A phenylalanine on a strand of the target lies between two stretches of the starting binder, touched by both. The target is a LysR family transcriptional regulator substrate-binding protein from Actinomycetes, possibly a single domain of it, and the binder is a 77-residue minibinder. Nothing here was made or tested: structures and binding effects alike are computed.

Target: MDDRGLDVSSVVWASEAVYLSIDPSRTTEPITVERLAERPLILPEARWGNADPTRRQLLERAQNAGVSLSPVVEVESPALALTLAARGVGDTVISLPLARSLGHLENLRWVSLDPPLPETFAFITRRDAHLSPATRVLMELATKHLGRLEVPPPR

Starting binder: SNTFTIKLPDALSLDGQKTDDPDKLKPPVKVDLEKGVIRLILNVVSGGSIILDIPADDPDYDKALRAARRVYEEEQQ

Modelled complex:
């Protein structure tokens, strides 16, 4: 509760990160971390390092499997990673809801990790913020409609 | 018809990530009455946004529209 004066709500949505590539032969089945280590990876910038939950979970899986993830490109944001992947620079692992929102799924193929890489979403609010009743209604509707987004099953 | 934009005070945190960047904490909500849809745009702390569309035939549309208009009015003050 002390981080930068921010409050984090309870979890409002559970989803997953997925492996994305322009190459359909690489997305025929869920991908293990051993297979991921063989790919030309684009990963979000290490400035967030082990504080990035997605990157941290991937690195932990690699360590447990005895492989190293050596990305060919590290970029500042998931959006840039997705853009480079869509241009064929490499493959990436990005939050599925974020990839769907950016619209790049039509240019990319994707599969779950094996096992899935779970993600959780929660709202962050400044600790001293006042939320009007109308704002609370919109937040409740956003939560409801997040739960209605289609998350394609693994393969 | 009218299009307007409002701001929600919150961003979405993936797996507990936090930010002190004020630009990431004020995602806009865009209402597009010409197309009969209310679009909620939720910024994600790690970058990017999640877009939720509430179309006019959704049972939540009227409630969403009224709430969005009320927040817009509050922001004008």
């Amino acid at each position: 509760m002390d981080d930068r004066g921010l409050d984090v709500s309870s979890v409002v949505w559970a989803s997953e990160a997925v492996y994305l590539s322009i190459d359909p032969s690489r997305t025929t089945e869920p991908i293990t971390v051993e297979r991921l280590a063989e790919r030309p990876l684009i990963l979000p910038e290490a400035r967030w390092g082990n504080a990035d939950p997605t990157r941290r979970q991937l690195l932990e899986r690699a360590q447990n499997a005895g492989v190293s993830l050596s990305p060919v490109v590290e970029v500042e944001s998931p959006a840039l990673a997705l853009t480079l992947a869509a241009r064929g620079v490499g493959d990436t692992v990005i939050s599925l809801p974020l990839a769907r929102s950016l619209g790049h799924l039509e240019n990319l193929r994707w599969v779950s990790l094996d096992p899935p890489l779970p993600e959780t979403f929660a709202f962050i609010t400044r600790r001293d913020a006042h939320l009007s009743p109308a704002t609370r209604v919109l937040m409740e509707l956003a939560t409801k409609h997040l739960g209605r987004l289609e998350v394609p099953p693994p393969r | 018809s009218n299009t307007f934009t409002i701001k929600l005070p919150d961003a979405l945190s993936l797996d507990g990530q936090k930010t002190d960047d004020p630009d990431k904490l004020k995602p806009p909500v865009k209402v597009d009455l010409e197309k009969g849809v209310i679009r909620l745009i939720l910024n994600v702390v790690s970058g990017g946004s999640i877009i939720l569309d509430i179309p006019a035939d959704d049972p939540d549309y009227d409630k969403a529209l009224r709430a969005a208009r009320r927040v817009y009015e509050e922001e004008q003050q």

That phenylalanine is the target's Phe121. The binder's second strand pairs with the strand carrying it, while the binder's helix lies against the target helix spanning Ala134 to Arg148. Each variant mutates the reference, the best binder so far, and is compared with it.

Does p.Leu25His hurt or help binding? Prediction: neither. The binder's loop leucine rests against the target's Arg126, whereas the more polar histidine finds no lasting partner. That contact appears dispensable, and the reference stands.

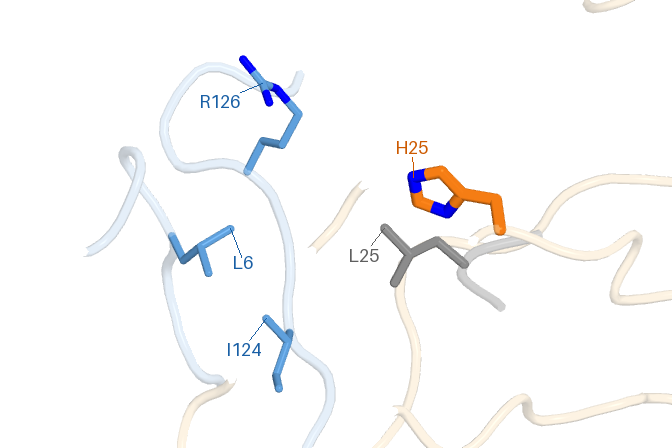
p.Leu25His near the target's Leu6, Ile124 and Arg126, with the old side chain gray, the new one orange and target residues blue. Each close-up shows one of several predicted models, with close polar atoms joined by dashes; only those that persist from model to model count as bonds in the text.

How does p.Leu42Ala/p.Asp53Asn rate? Prediction: harmful, most likely. Leu42, on the binder's fourth strand, reaches the target's Ala142 and Leu146, and the shorter alanine does not. Position 53 only grazes the target's His145 either way. Lost hydrophobic packing is a plausible cause, though the mutations are not separated. Both are dropped.

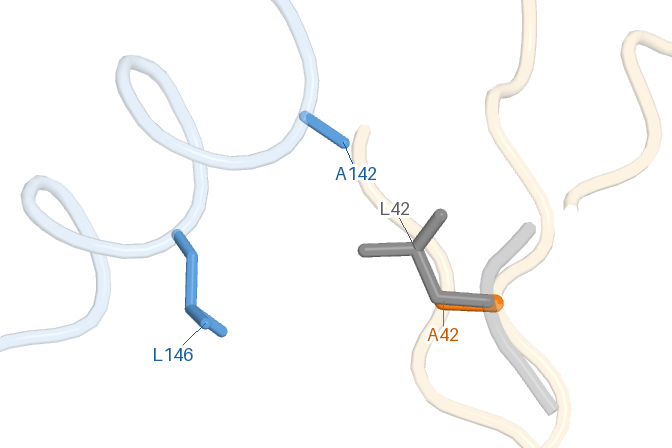
p.Leu42Ala beside the target's Ala142 and Leu146.

What does p.Ile50Val/p.Ala67Glu mean for target engagement? Prediction: probably no change. On the binder's fifth strand, the smaller valine keeps the target's Trp13 but trades Pro97 and Phe121 for Leu98. On the helix, glutamate retains the target's Val137 and Leu138 and adds Ala134. The pair is tolerated but not kept.

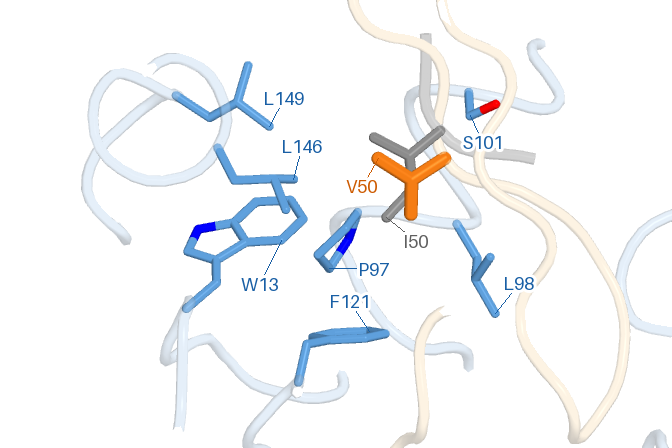
p.Ile50Val among the target's Trp13, Pro97, Leu98 and Phe121.

Does p.Leu12Phe/p.Ser13Ile enhance binding? Prediction: no, binding is about the same. The binder's pairing strand seems to slip by one residue. Phe12 now makes a backbone hydrogen bond with the target's Ile124, while Ile13 takes over Leu12's place against Phe121 and Phe123. Those rings still have an aliphatic partner, which may explain the tie. The reference stays.

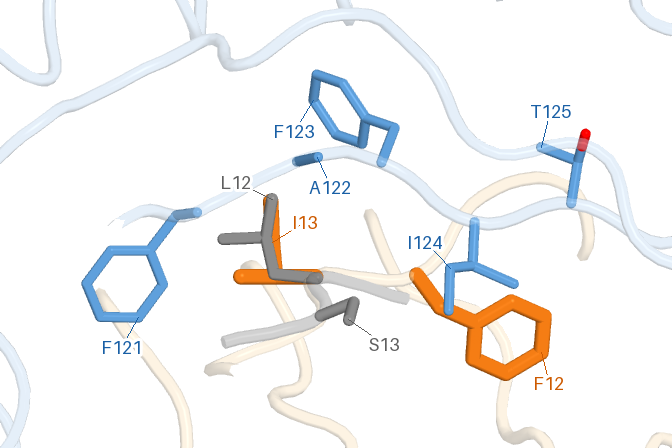
p.Leu12Phe/p.Ser13Ile along the target's Phe121 to Thr125, with the old binder laid onto the new pose.

What is the binding outcome of p.Asp60Leu? Prediction: a reduction. This aspartate on the binder's helix forms salt bridges with the target's Lys144 and Arg148 and a hydrogen bond with His145. Leucine keeps only the packing against Leu141. The basic patch apparently needs a charged partner, so aspartate remains.

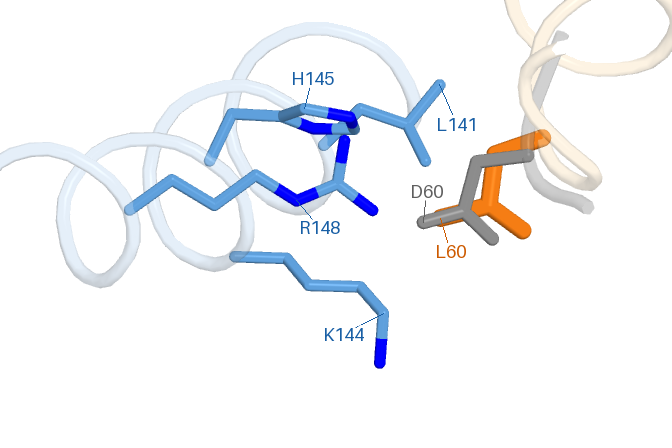
p.Asp60Leu facing the target's Leu141, Lys144, His145 and Arg148.

Does p.Lys7Glu/p.Lys63Arg hurt or help? Prediction: it helps. Arginine on the binder's helix keeps lysine's contact with the target's Val137 and adds a salt bridge to Glu140. Position 7, on the first strand, has no steady contact before or after. Neither mutation can be credited alone, and both enter the reference.

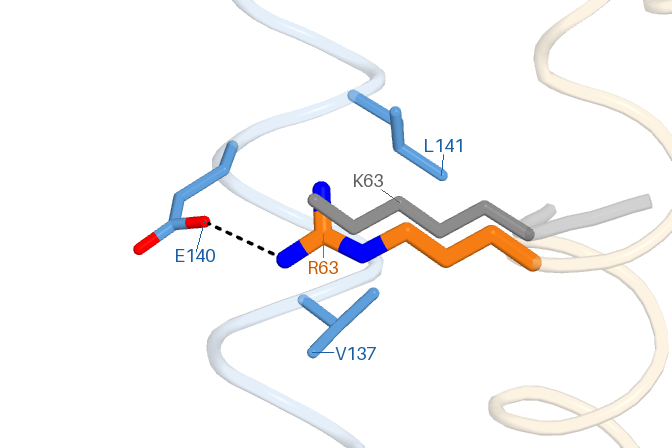
p.Lys63Arg near the target's Val137, Glu140 and Leu141.

How should p.Arg63Gln be rated? Prediction: neutral, most likely. Glutamine gives up the bridge to the target's Glu140 but lies against both Val137 and Leu141. Either packing compensates or the bridge is worth little, so it cannot be assumed to explain the previous gain. Arginine stays.

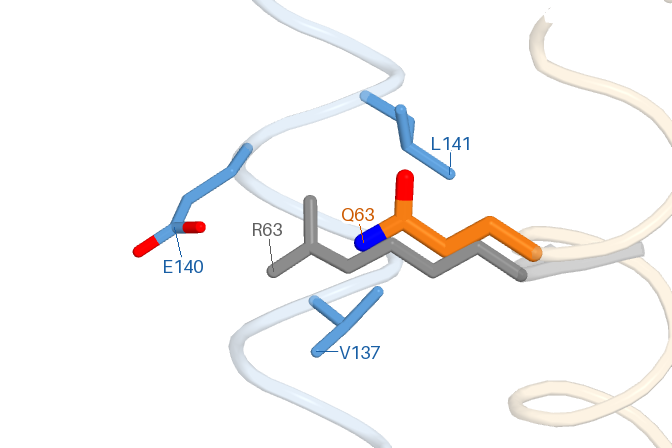
p.Arg63Gln near the target's Val137, Glu140 and Leu141.

What follows for engagement from p.Arg70Tyr? Prediction: probably no change. Both long side chains reach from the binder's helix to the target's Ala134. A methyl group offers little surface to either, which may be why the ring adds nothing. Arginine is retained.

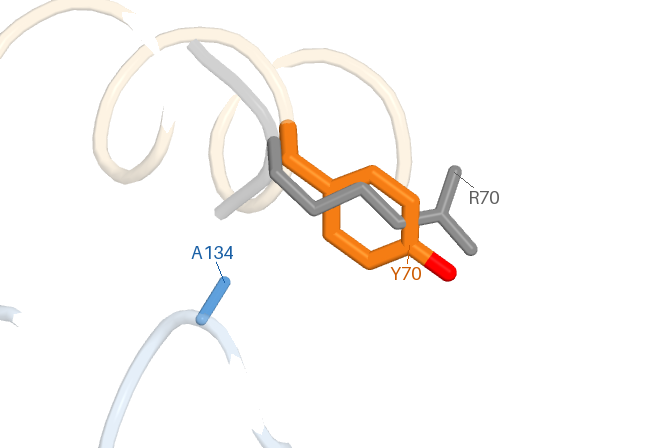
p.Arg70Tyr beside the target's Ala134.

Does p.Leu42Lys enhance binding? Prediction: no, it reduces binding. Lysine loses leucine's contact with the target's Leu146, the binder shifts, and its Pro9 and Asp10 lose contacts with the target's Thr125, Thr135 and Phe123. Together with the alanine variant, this suggests that position 42 needs hydrophobic bulk, perhaps also to support the binder's fold. Leucine stays.

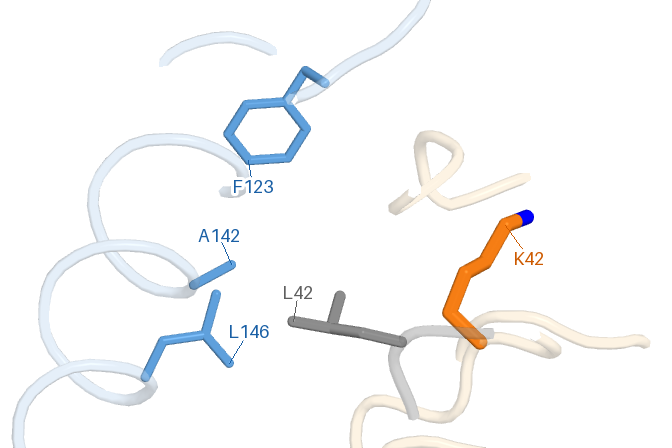
p.Leu42Lys near the target's Phe123, Ala142 and Leu146.

What is the outcome of p.Lys18Phe? Prediction: no meaningful shift. The binder's loop lysine lies across the target's Leu6, Val8 and Ile124, and phenylalanine keeps Val8 and Ile124. Lysine's hydrocarbon stem seems to serve this nonpolar patch as well as a ring does, and it remains.

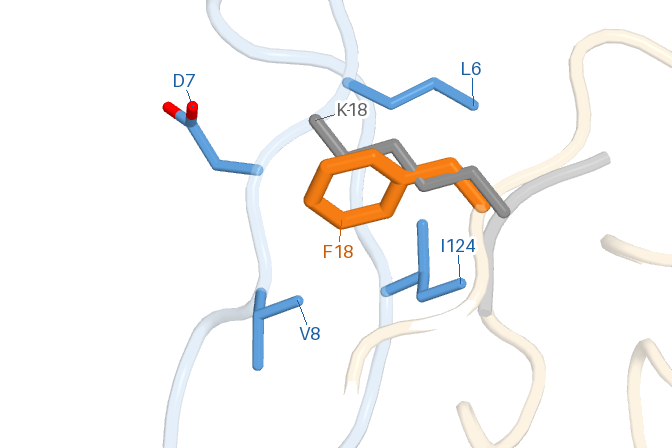
p.Lys18Phe near the target's Leu6, Val8 and Ile124.

Does p.Ser49Asn/p.Glu74Ile hurt or help? Prediction: neither. On the binder's fifth strand, serine only brushes the target's Leu98 and Ser101, while asparagine makes a backbone hydrogen bond to Ser101. On the helix, isoleucine forfeits glutamate's hydrogen bond to the target's Ser132. The effects may cancel or both be small. Neither mutation is adopted.

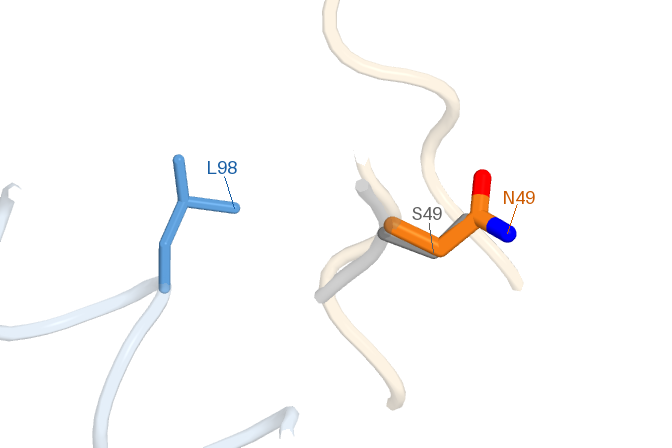
p.Ser49Asn beside the target's Leu98.

How does p.Leu14Ile rate? Prediction: neutral, most likely. On the binder's pairing strand, both isomers touch the target's Pro53, Glu119 and Phe121. Where the side chain branches seems to matter little, and leucine stays.

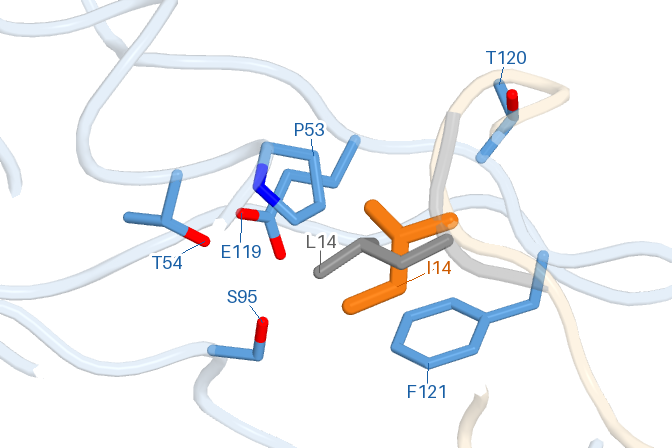
p.Leu14Ile among the target's Pro53, Glu119 and Phe121.

What consequence does p.Asp10Val have for engagement? Prediction: probably stronger engagement. Just before the binder's pairing strand, either residue sits against the target's Phe123, Thr125 and Met139. The neighbors are unchanged but largely nonpolar, so valine probably avoids the cost of stripping water from a carboxylate. It joins the reference.

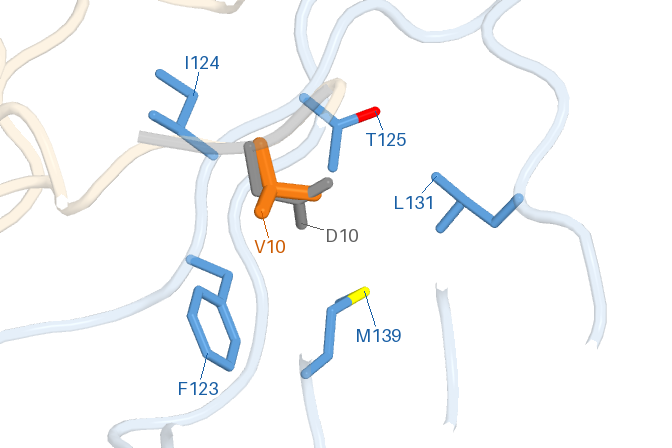
p.Asp10Val among the target's Phe123, Thr125 and Met139.

With Val10 in place, does p.Leu14Ile enhance binding? Prediction: no, binding is essentially unaltered. Isoleucine again matches leucine's contacts with the target's Pro53, Glu119 and Phe121, and again the binder's Val44 loses touch with Phe121. Leucine is retained.

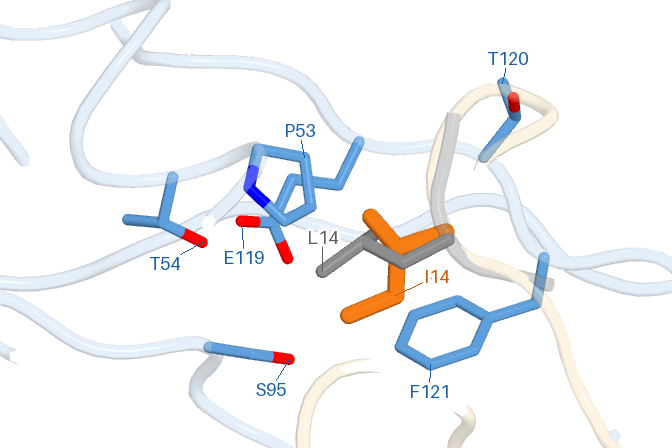
p.Leu14Ile in the Val10 binder, near the target's Pro53, Glu119 and Phe121.

What is the binding outcome of p.Asp15Asn? Prediction: an improvement. In the loop after the binder's pairing strand, aspartate hydrogen-bonds to the target's Gln57 and Thr120 side chains and lies against Glu119. Asparagine keeps only the bonds to Thr120's backbone. The shrinking contacts do not explain the gain, but removing a negative charge beside Glu119 might. Asn15 is carried forward.

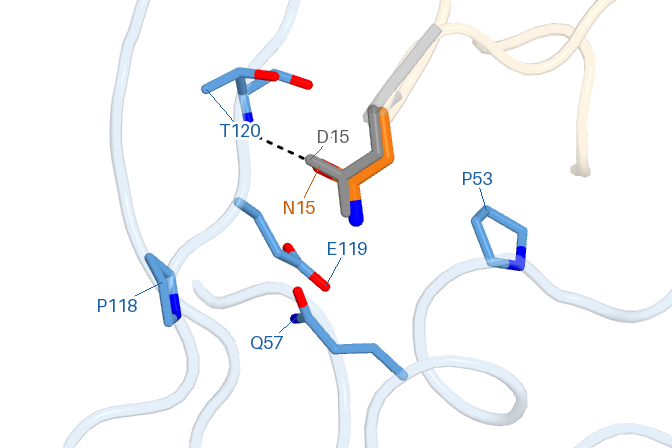
p.Asp15Asn near the target's Gln57, Glu119 and Thr120.

Does p.Ala11Pro hurt or help? Prediction: it hurts. Position 11, on the binder's pairing strand, still shares a backbone hydrogen bond with the target's Ile124, so that contact does not account for the loss. Proline lacks an amide hydrogen and restricts the backbone, which may strain the pairing. Alanine stays.

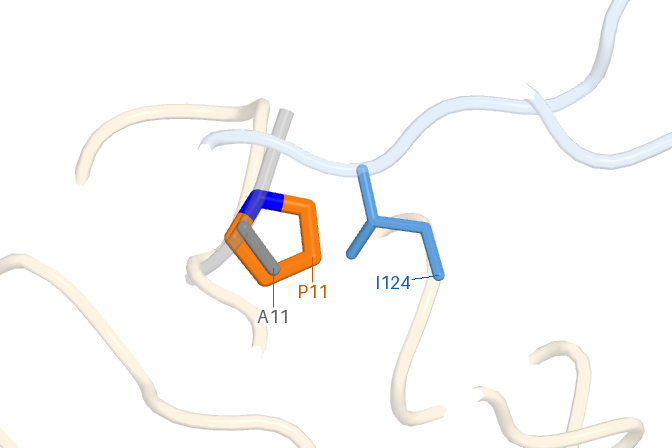
p.Ala11Pro opposite the target's Ile124.

How should p.Asn15Phe/p.Pro22Asp be rated? Prediction: harmful, most likely. Phenylalanine packs against the target's Pro53, Gln57 and Glu119 and keeps the main-chain pairing with Thr120, but loses asparagine's additional bond to that backbone. Asp22, replacing a binder loop proline with no steady contact, bridges to the target's Arg126. The lost bond or a looser loop could outweigh these additions, but the mutations are not separated. Both are dropped.

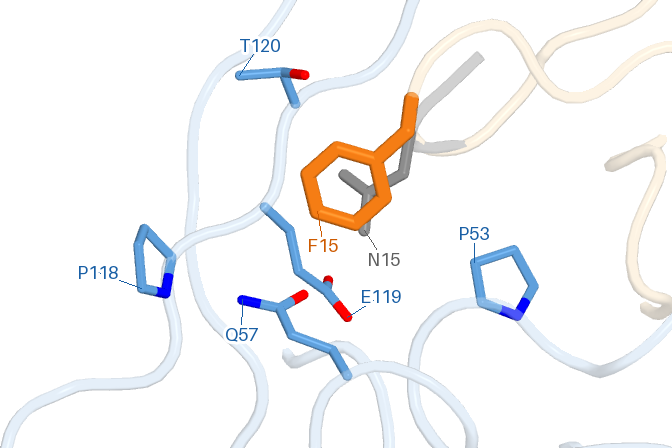
p.Asn15Phe near the target's Pro53, Gln57, Glu119 and Thr120.

The best design overall carries p.Lys7Glu/p.Asp10Val/p.Asp15Asn/p.Lys63Arg. It is predicted to bind far better than the starting binder, with a confidently modelled interface.

Final binder: SNTFTIELPVALSLNGQKTDDPDKLKPPVKVDLEKGVIRLILNVVSGGSIILDIPADDPDYDRALRAARRVYEEEQQ

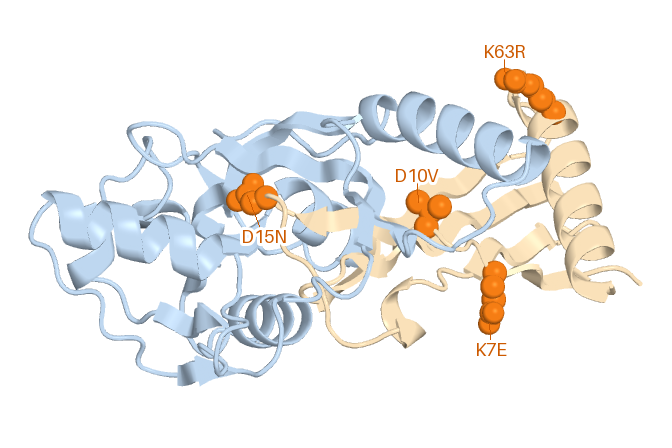
The whole final complex, with the target pale blue, the binder pale orange and side chains that differ from the start shown as orange spheres.

For this target, the predictions favor a binder strand that pairs, through positions 11, 13 and 15, with the target's Ile124, Ala122 and Thr120. Nonpolar side chains flank that pairing: valine at binder position 10 against the target's Phe123 and Met139, and aliphatic residues at 12 and 14 against Phe121. At 15 they favor a neutral amide that can bond to the target's backbone.

The binder's Ile50 covers the target's Trp13, Pro97 and Leu98, and its Leu52, never varied, covers Ala142, Leu146 and Leu149. Leucine remains favored at binder position 42, although it has no steady target contact in the final model. On the binder's helix, the predictions favor aspartate at 60, facing the target's Lys144 and His145, while 63 accepts arginine or glutamine and positions 18, 25 and 70 tolerate the swaps tried.

They argue against a buried charge at binder position 10, proline at 11, a tiny or charged side chain at 42, and a hydrophobic replacement for Asp60.